Side-chain swaps in a minibinder against an Enterococcus PTS EIIA type-4 domain-containing protein

Target sequence: MDNRIGVLLASHGRFAQEALNSLKMILGDIENMGAVALEPGTDLNGFVEIMEDGIRALNTEEGLVIFCDIFGGTPSNAAAMILMKNKEAKYMAYSGLNLGILLEIAHCRNQSISKVEEKVDEVLPLTLKKIELAKSGVKSSELEEEL

Starting binder, 68 residues: HKSPSKEELDAFFDEMEQAAQQLEDDFDEENAGNEDPAAVNAEKDRKVLELIAEYQKKYEEMEEAAQQ

Computed backbone of the complex, before any changes:
Amino acid sequence: MDNRIGVLLASHGRFAQEALNSLKMILGDIENMGAVALEPGTDLNGFVEIMEDGIRALNTEEGLVIFCDIFGGTPSNAAAMILMKNKEAKYMAYSGLNLGILLEIAHCRNQSISKVEEKVDEVLPLTLKKIELAKSGVKSSELEEEL
Amino acid sequence: HKSPSKEELDAFFDEMEQAAQQLEDDFDEENAGNEDPAAVNAEKDRKVLELIAEYQKKYEEMEEAAQQ
């Protein structure tokens, strides 16, 4: 029951590692989450091997979630190859590395992979929100809609 | 319910890996000395994404054939 879903973060350069460092700053020690970096000169097959090494360091008995920095880059392409090689496993991957999603996933990593997917879908619209200043105290627009 | 054999899967992924390596090698050769490495890398990534999509379709066809 302490079996957890593994989380692998993958990015161009150190972005994934620094996202993990930031997450640890907020939540403290985090188990069963790793980060790998694409460095200049590493080709697609080389990065697949780096990601596979990262996965082997995780407990994936309850599943694996991969987060890649951008869609269509080498980390994302390598993740797609890993998913094809492991179609029978409880593996899934997202492009889009976001600290807000990682915070939410950290809270449900001891559940099922389908619950993790459900959580991502739930919180995705809330992970990028424009900061608005409050208007003056009277909420006239709310009164209009109610009338 | 039938699946492709281990031998068929190993050959399939070996072929995909070789195709990806060849695509990247050819692309790098064609673009040697290009002054915009970021644009070159982005285009290479798009070509690799297209190759992966082709192999995803081939994988689905292989699975369907194994079930018949």
């Amino acid at each position: 029951m302490d079996n957890r879903i593994g989380v692998l973060l993958a990015s161009h350069g150190r972005f994934a590692q620094e996202a993990l460092n930031s997450l640890k700053m907020i939540l403290g020690d985090i188990e069963n989450m790793g980060a790998v970096a694409l460095e200049p000169g590493t080709d697609l097959n080389g990065f697949v091997e780096i990601m596979e090494d990262g996965i082997r360091a995780l407990n994936t008995e309850e599943g694996l979630v991969i987060f890649c920095d951008i869609f269509g880059g080498t980390p994302s392409n390598a993740a797609a190859m890993i998913l094809m090689k492991n179609k029978e496993a409880k593996y899934m991957a997202y492009s889009g590395l976001n600290l807000g999603i990682l915070l939410e996933i950290a809270h449900c990593r001891n559940q099922s992979i389908s619950k993790v997917e459900e959580k991502v879908d739930e919180v995705l619209p809330l992970t990028l929100k424009k900061i608005e200043l409050a208007k003056s105290g009277v909420k006239s627009s709310e009164l209009e809609e109610e009338l | 319910h039938k699946s492709p054999s281990k031998e068929e899967l190993d050959a399939f992924f070996d072929e995909m890996e070789q195709a990806a390596q060849q695509l990247e090698d050819d692309f790098d050769e064609e673009n040697a000395g290009n002054e915009d490495p970021a644009a070159v890398n982005a285009e290479k990534d798009r070509k690799v994404l297209e190759l992966i999509a082709e192999y995803q379709k081939k994988y689905e066809e292989m699975e369907e054939a194994a079930q018949q």

The site on this EIIA protein combined greasy side chains (Leu44, Phe71, Met81, Met84) with polar and charged ones (Asp43, Asn45, Thr74, Asn77, Lys85, Lys87). The binder lay against it with two helices. All structures and binding outcomes here came from prediction, and none was measured. Each design made swaps in the best binder so far, called the baseline.

1. Glu24 to Met replaced a first-helix acid that hydrogen-bonded to the backbone of target Leu44 while lying near the like-charged Asp43. The variant's predicted affinity sank far below the baseline. No reliable bound pose emerged, which suggested that the hydrogen bond was worth more than relief from charge repulsion.

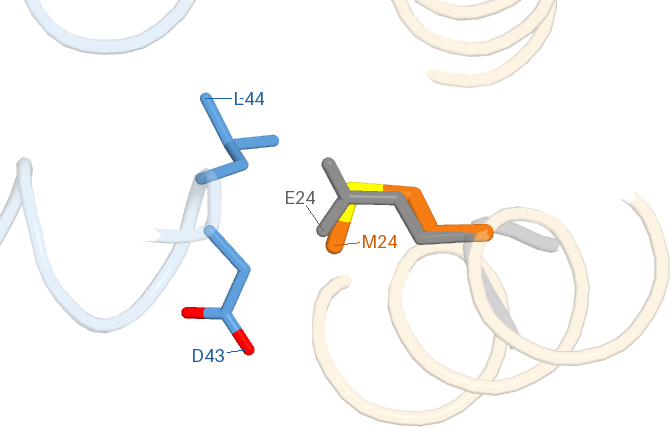
Glu24 to Met, overlaid on the baseline pose, with the old side chain gray, the new one orange, and target Asp43 and Leu44 blue. Dashes in these pictures mark polar contacts in a single prediction; the text goes by what most predictions agree on, which may be fewer bonds.

2. Ala20 to Val and Gln21 to Lys came together in the first helix, where Ala20 had grazed target Leu44 and Asn45, and Gln21 had hydrogen-bonded to target Asp43. In silico, the pair raised affinity, and it became the baseline. Val20 packed against Leu44, while Lys21 gave up the bond and only brushed Asn45. Better hydrophobic packing was a plausible cause, though neither swap was tested alone.

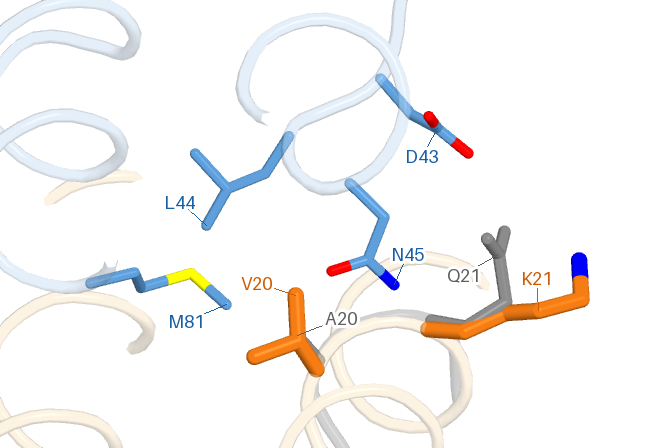
Ala20 to Val and Gln21 to Lys, with target Asp43, Leu44, Asn45 and Met81.

3. Glu17 to Ser shortened a first-helix residue that rested on target Asn45, made a backbone hydrogen bond to it, and formed a salt bridge with target Lys85. The swap was modelled as affinity-neutral and was not kept. Only the backbone bond survived, so the salt bridge appeared dispensable.

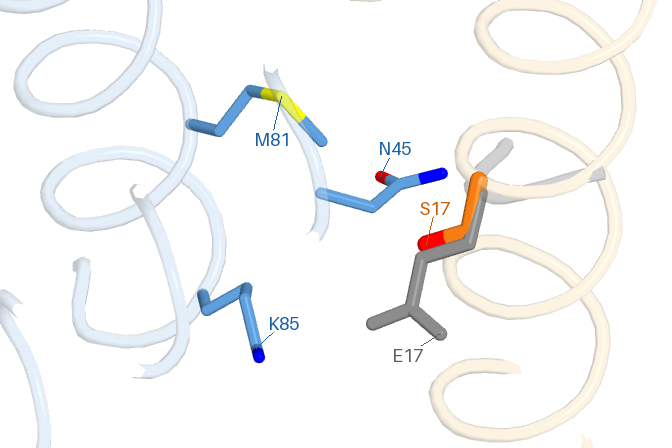
Glu17 to Ser, with target Asn45, Met81 and Lys85.

4. Val20 to Thr put a hydroxyl in place of a methyl on the side chain touching target Leu44. The computed call on binding was unfavorable. Thr20 still met Leu44 and added a hydrogen bond to target Asn45, while binder Glu17 lost its salt bridge. The new bond may not have repaid the cost of stripping water from the hydroxyl.

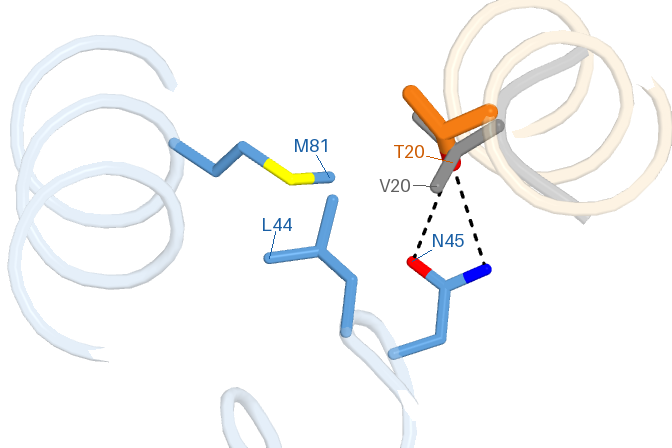
Val20 to Thr, with target Leu44, Asn45 and Met81.

5. Met16 to Ser and Glu24 to Leu changed a first-helix residue lying against target Met81 and Met84, and the acid bonded to target Leu44. Predicted affinity fell far below the baseline. The binder found no dependable pose. Losing Glu24 might have sufficed, as in design 1, so the cost of Ser16 remained unknown.

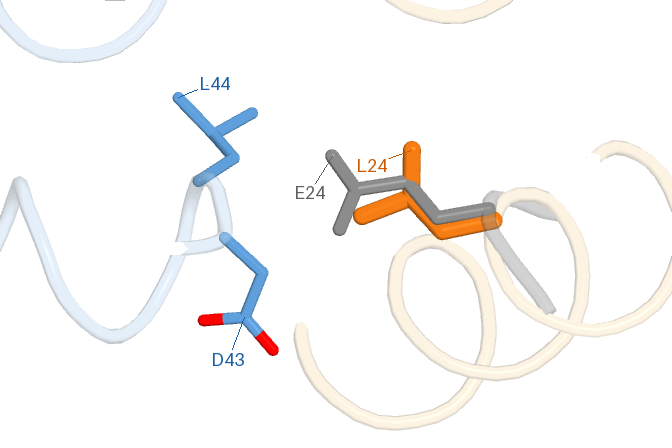
Glu24 to Leu, overlaid on the baseline pose, with target Asp43 and Leu44.

6. Glu17 to Tyr and Val20 to Ile enlarged two residues, the former touching target Asn45 and Lys85, the latter Leu44. In silico, they lowered affinity. Tyr17 kept the Asn45 contacts, packed against target Met81 and Lys85, and hydrogen-bonded to that lysine. Ile20 also reached Met81. Binder Glu63 gained packing with target Lys87, but binder Val48 lost its contact with target Asn77, hinting that the added bulk shifted the second helix.

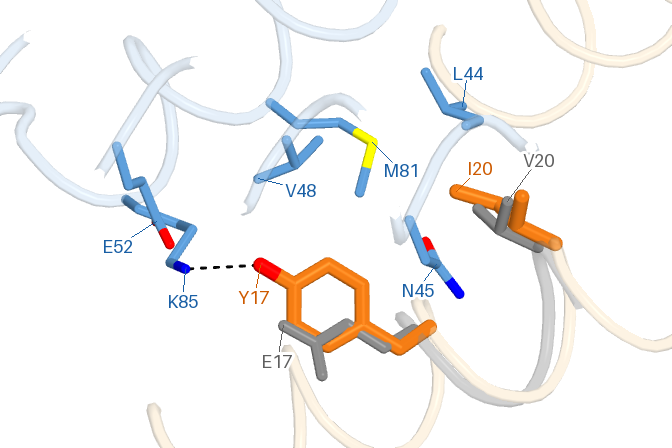
Glu17 to Tyr and Val20 to Ile, with target Leu44, Asn45, Val48, Glu52, Met81 and Lys85.

7. Phe13 to Tyr and Leu49 to Phe altered one residue in each helix. Phe13 had lain against target Met84 and Lys85, and Leu49 against target Phe71. The pair was modelled as affinity-reducing. Tyr13 traded packing on Met84 for a hydrogen bond to its backbone, and Phe49 touched target Phe71 and Asn77. Target Lys87 lost its salt bridge with binder Glu63 and bonded to binder Gln56. Either trade could have been costly.

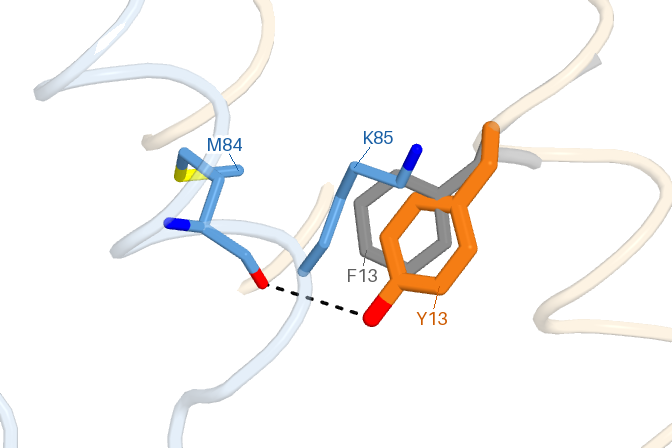
Phe13 to Tyr, with target Met84 and Lys85.

8. Phe13 to Pro and Tyr55 to Ile removed the ring on target Met84 and Lys85 and a second-helix ring that skimmed Met84. The predicted effect on binding was strongly unfavorable. Pro13 retained only Lys85, which binder Met16 now also touched, and Ile55 made no lasting contact. Uncovering Met84 probably hurt, and proline may also have strained the helix.

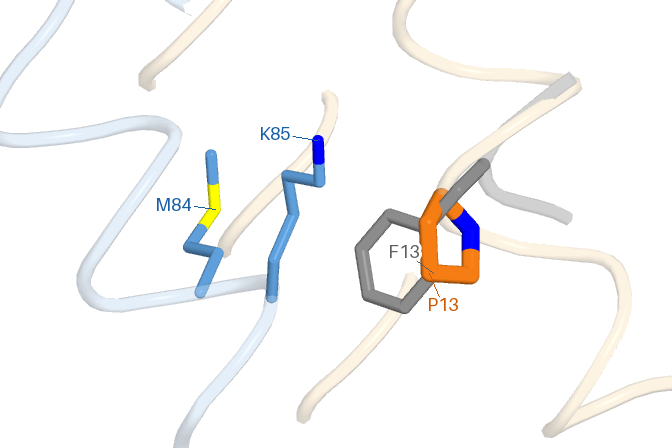
Phe13 to Pro, with target Met84 and Lys85.

9. Phe13 to Leu exchanged the ring on target Met84 and Lys85 for a smaller, helix-friendly side chain. Expected affinity dropped far below the baseline. Leu13 held Lys85 but not Met84, and binder Glu63 lost its bridge to target Lys87. Hydrophobicity alone seemed insufficient without the ring's reach and shape.

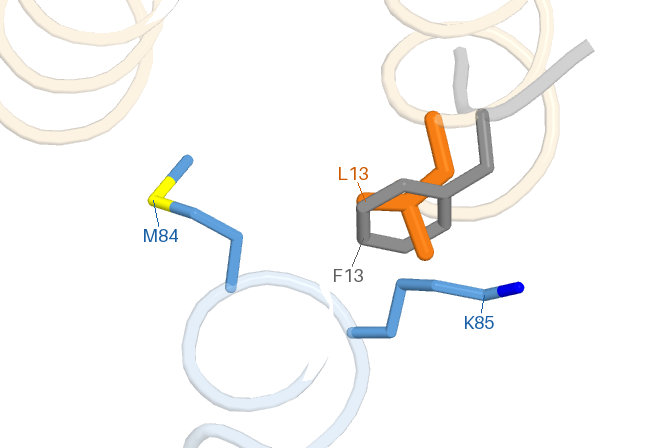
Phe13 to Leu, with target Met84 and Lys85.

10. Glu24 to Ala and Tyr55 to Phe removed the carboxylate bonded to target Leu44 and the hydroxyl of the ring near target Met84. In silico, affinity fell sharply. Ala24 had no persistent contact, Phe55 still only skimmed Met84, and binder Glu63 lost its salt bridge. Given design 1, the missing carboxylate was the likelier cause.

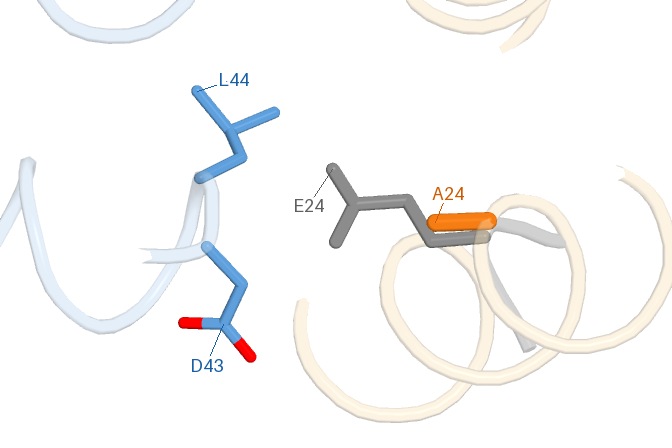
Glu24 to Ala, with target Asp43 and Leu44.

11. Val20 to Met and Glu63 to Gln changed the residue on target Leu44 and a second-helix acid that paired with target Lys87 near the like-charged Glu88. The modelled change was affinity-reducing. Met20 reached target Leu44 and Met81, while Gln63 disengaged. Binder Glu24 and Val48 gained packing with Leu44, as did binder Ile52 with target Ala80. The lost charge pair or crowding at position 20 may have outweighed these additions.

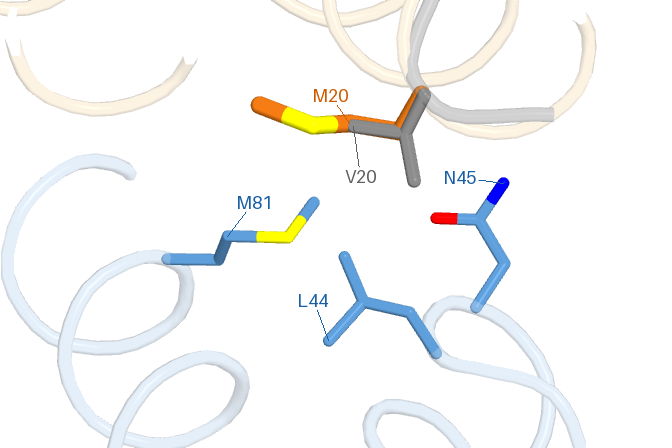
Val20 to Met, with target Leu44, Asn45 and Met81.

12. Val48 to Lys and Ile52 to Trp enlarged two second-helix residues that rested on target Asn77, with Ile52 also meeting target Met81. The computed verdict on binding was strongly unfavorable. No trustworthy pose was found. A long charged chain, a bulky ring or both probably did not fit this close-packed region.

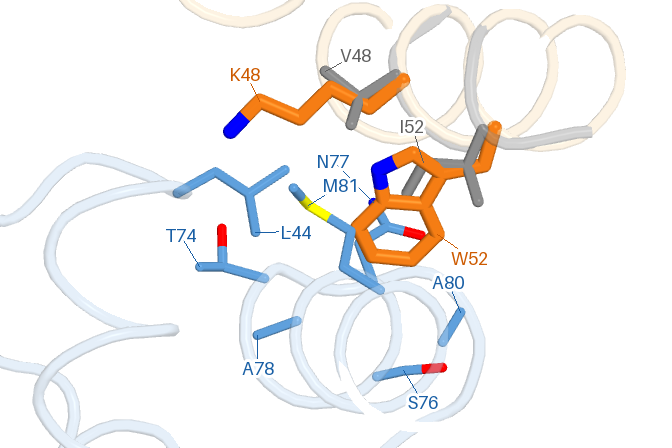
Val48 to Lys and Ile52 to Trp, overlaid on the baseline pose, with target Leu44, Thr74, Ser76, Asn77, Ala78, Ala80 and Met81.

13. Val20 to Tyr and Glu60 to Met replaced the residue on target Leu44 and a second-helix acid with no stable target contact. Predicted affinity sank far below the baseline. The binder could not be placed with confidence. An oversized ring at position 20 was the simpler explanation, though the swaps were not separated.

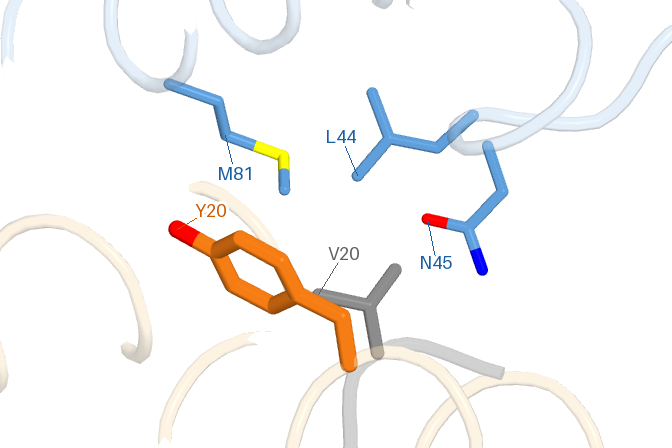
Val20 to Tyr, with target Leu44, Asn45 and Met81.

14. Phe13 to Tyr, this time alone, added a hydroxyl to the ring on target Met84 and Lys85. In silico, it lowered affinity greatly. Tyr13 kept only Lys85, and binder Glu63 lost its salt bridge, so the hydroxyl seemed to unseat the ring. The milder loss in design 7 suggested that Phe49 had partly compensated there.

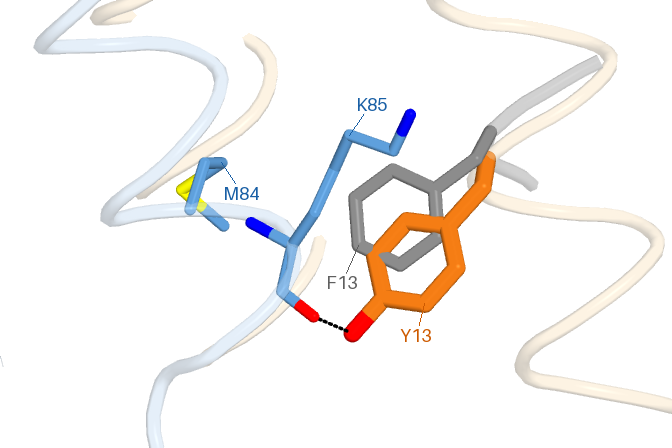
Phe13 to Tyr, with target Met84 and Lys85.

15. Val48 to Ala trimmed a second-helix side chain resting on target Asn77. The swap was modelled as affinity-enhancing and joined the baseline. Ala48 only brushed target Leu44 and Asn77, while binder Val20 gained packing with target Asn45. The smaller residue may have let the binder settle closer, and alanine also favors a helix more than valine does.

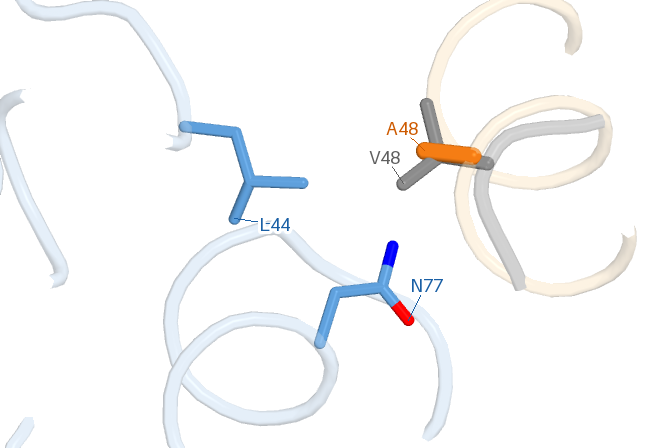
Val48 to Ala, with target Leu44 and Asn77.

16. Phe13 to Tyr and Leu49 to Phe were repeated on the Ala48 baseline, again changing the ring on target Met84 and Lys85 and the leucine on target Phe71. The computed call on binding was unfavorable. Tyr13 bonded to the Met84 backbone, Phe49 met Phe71, and target Lys87 again switched from binder Glu63 to Gln56. Binder Tyr59 also left Met84, so poorer coverage of that methionine was a likely cost.

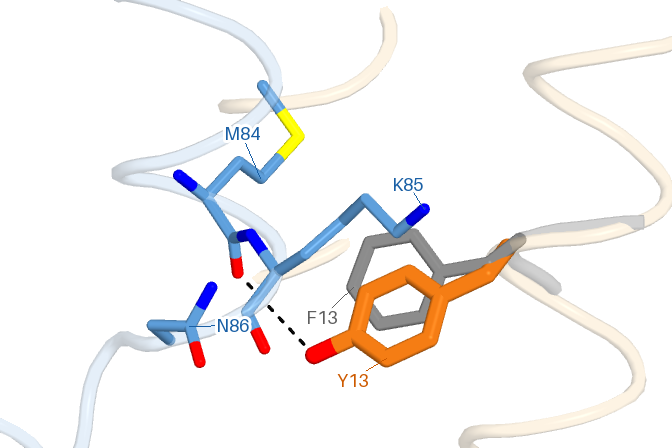
Phe13 to Tyr, with target Met84, Lys85 and Asn86.

17. Phe27 to Val and Leu49 to Phe changed a first-helix residue with no regular target contact and the leucine on target Phe71. Predicted affinity rose above the baseline, and both swaps were kept. Phe49 lay against Phe71, and binder Asp45 gained a hydrogen bond to the backbone of target Thr74. Ring-to-ring packing was a plausible reason, consistent with designs 7 and 14, but Val27 may also have contributed.

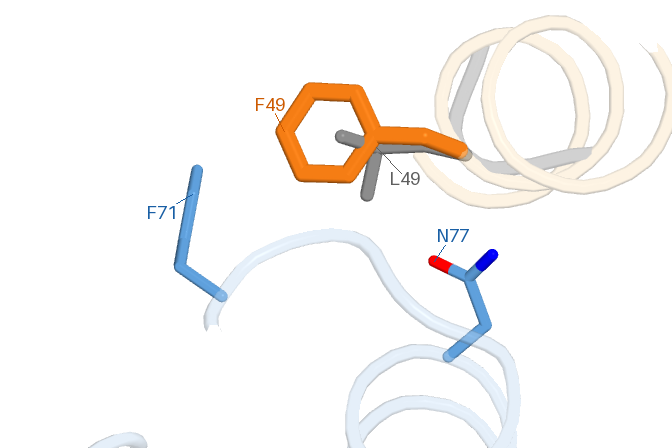
Leu49 to Phe, with target Phe71 and Asn77.

Design 17 was the best overall, with a confidently modelled interface and predicted binding far better than at the start. It carried Ala20 to Val, Gln21 to Lys, Phe27 to Val, Val48 to Ala and Leu49 to Phe.

Final binder: HKSPSKEELDAFFDEMEQAVKQLEDDVDEENAGNEDPAAVNAEKDRKAFELIAEYQKKYEEMEEAAQQ

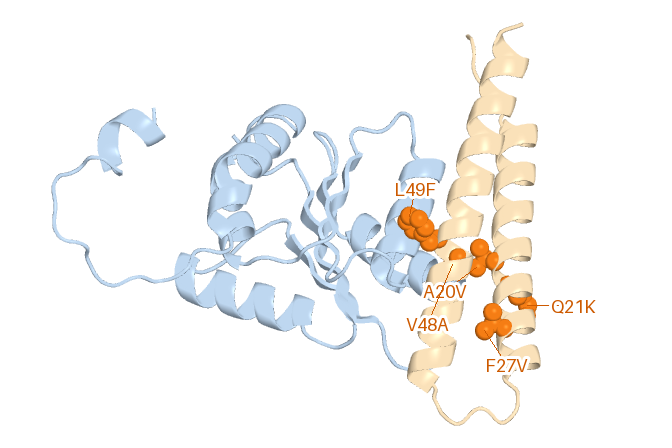
The whole final complex, with the target pale blue, the binder pale orange and side chains that differ from the start as orange spheres.

The predictions favored a binder that covered target Met81 and Met84 with hydrophobic side chains, supplied here by Phe12, Phe13, Met16, Val20, Ile52, Tyr55 and Tyr59. Binder position 13 needed phenylalanine, since leucine and tyrosine each cost heavily on their own. Position 20 did best with valine against target Leu44. Threonine fared worse, as did every design with a larger residue there, although those all carried a second swap. Alanine suited binder position 48, and phenylalanine at binder position 49 appeared to suit target Phe71.

Among polar contacts, the predictions most clearly favored binder Glu24 bonded to the backbone of target Leu44, despite the nearby acid. Binder Asp45 bonded to target Thr74 and Asn77 but was never varied. The bridge from binder Glu63 to target Lys87 vanished in several poorer designs without being tested alone, whereas the bridge from binder Glu17 seemed expendable. The changes to avoid were nonpolar replacements for binder Glu24, swaps that uncovered target Met84, and added charge and bulk together at binder positions 48 and 52.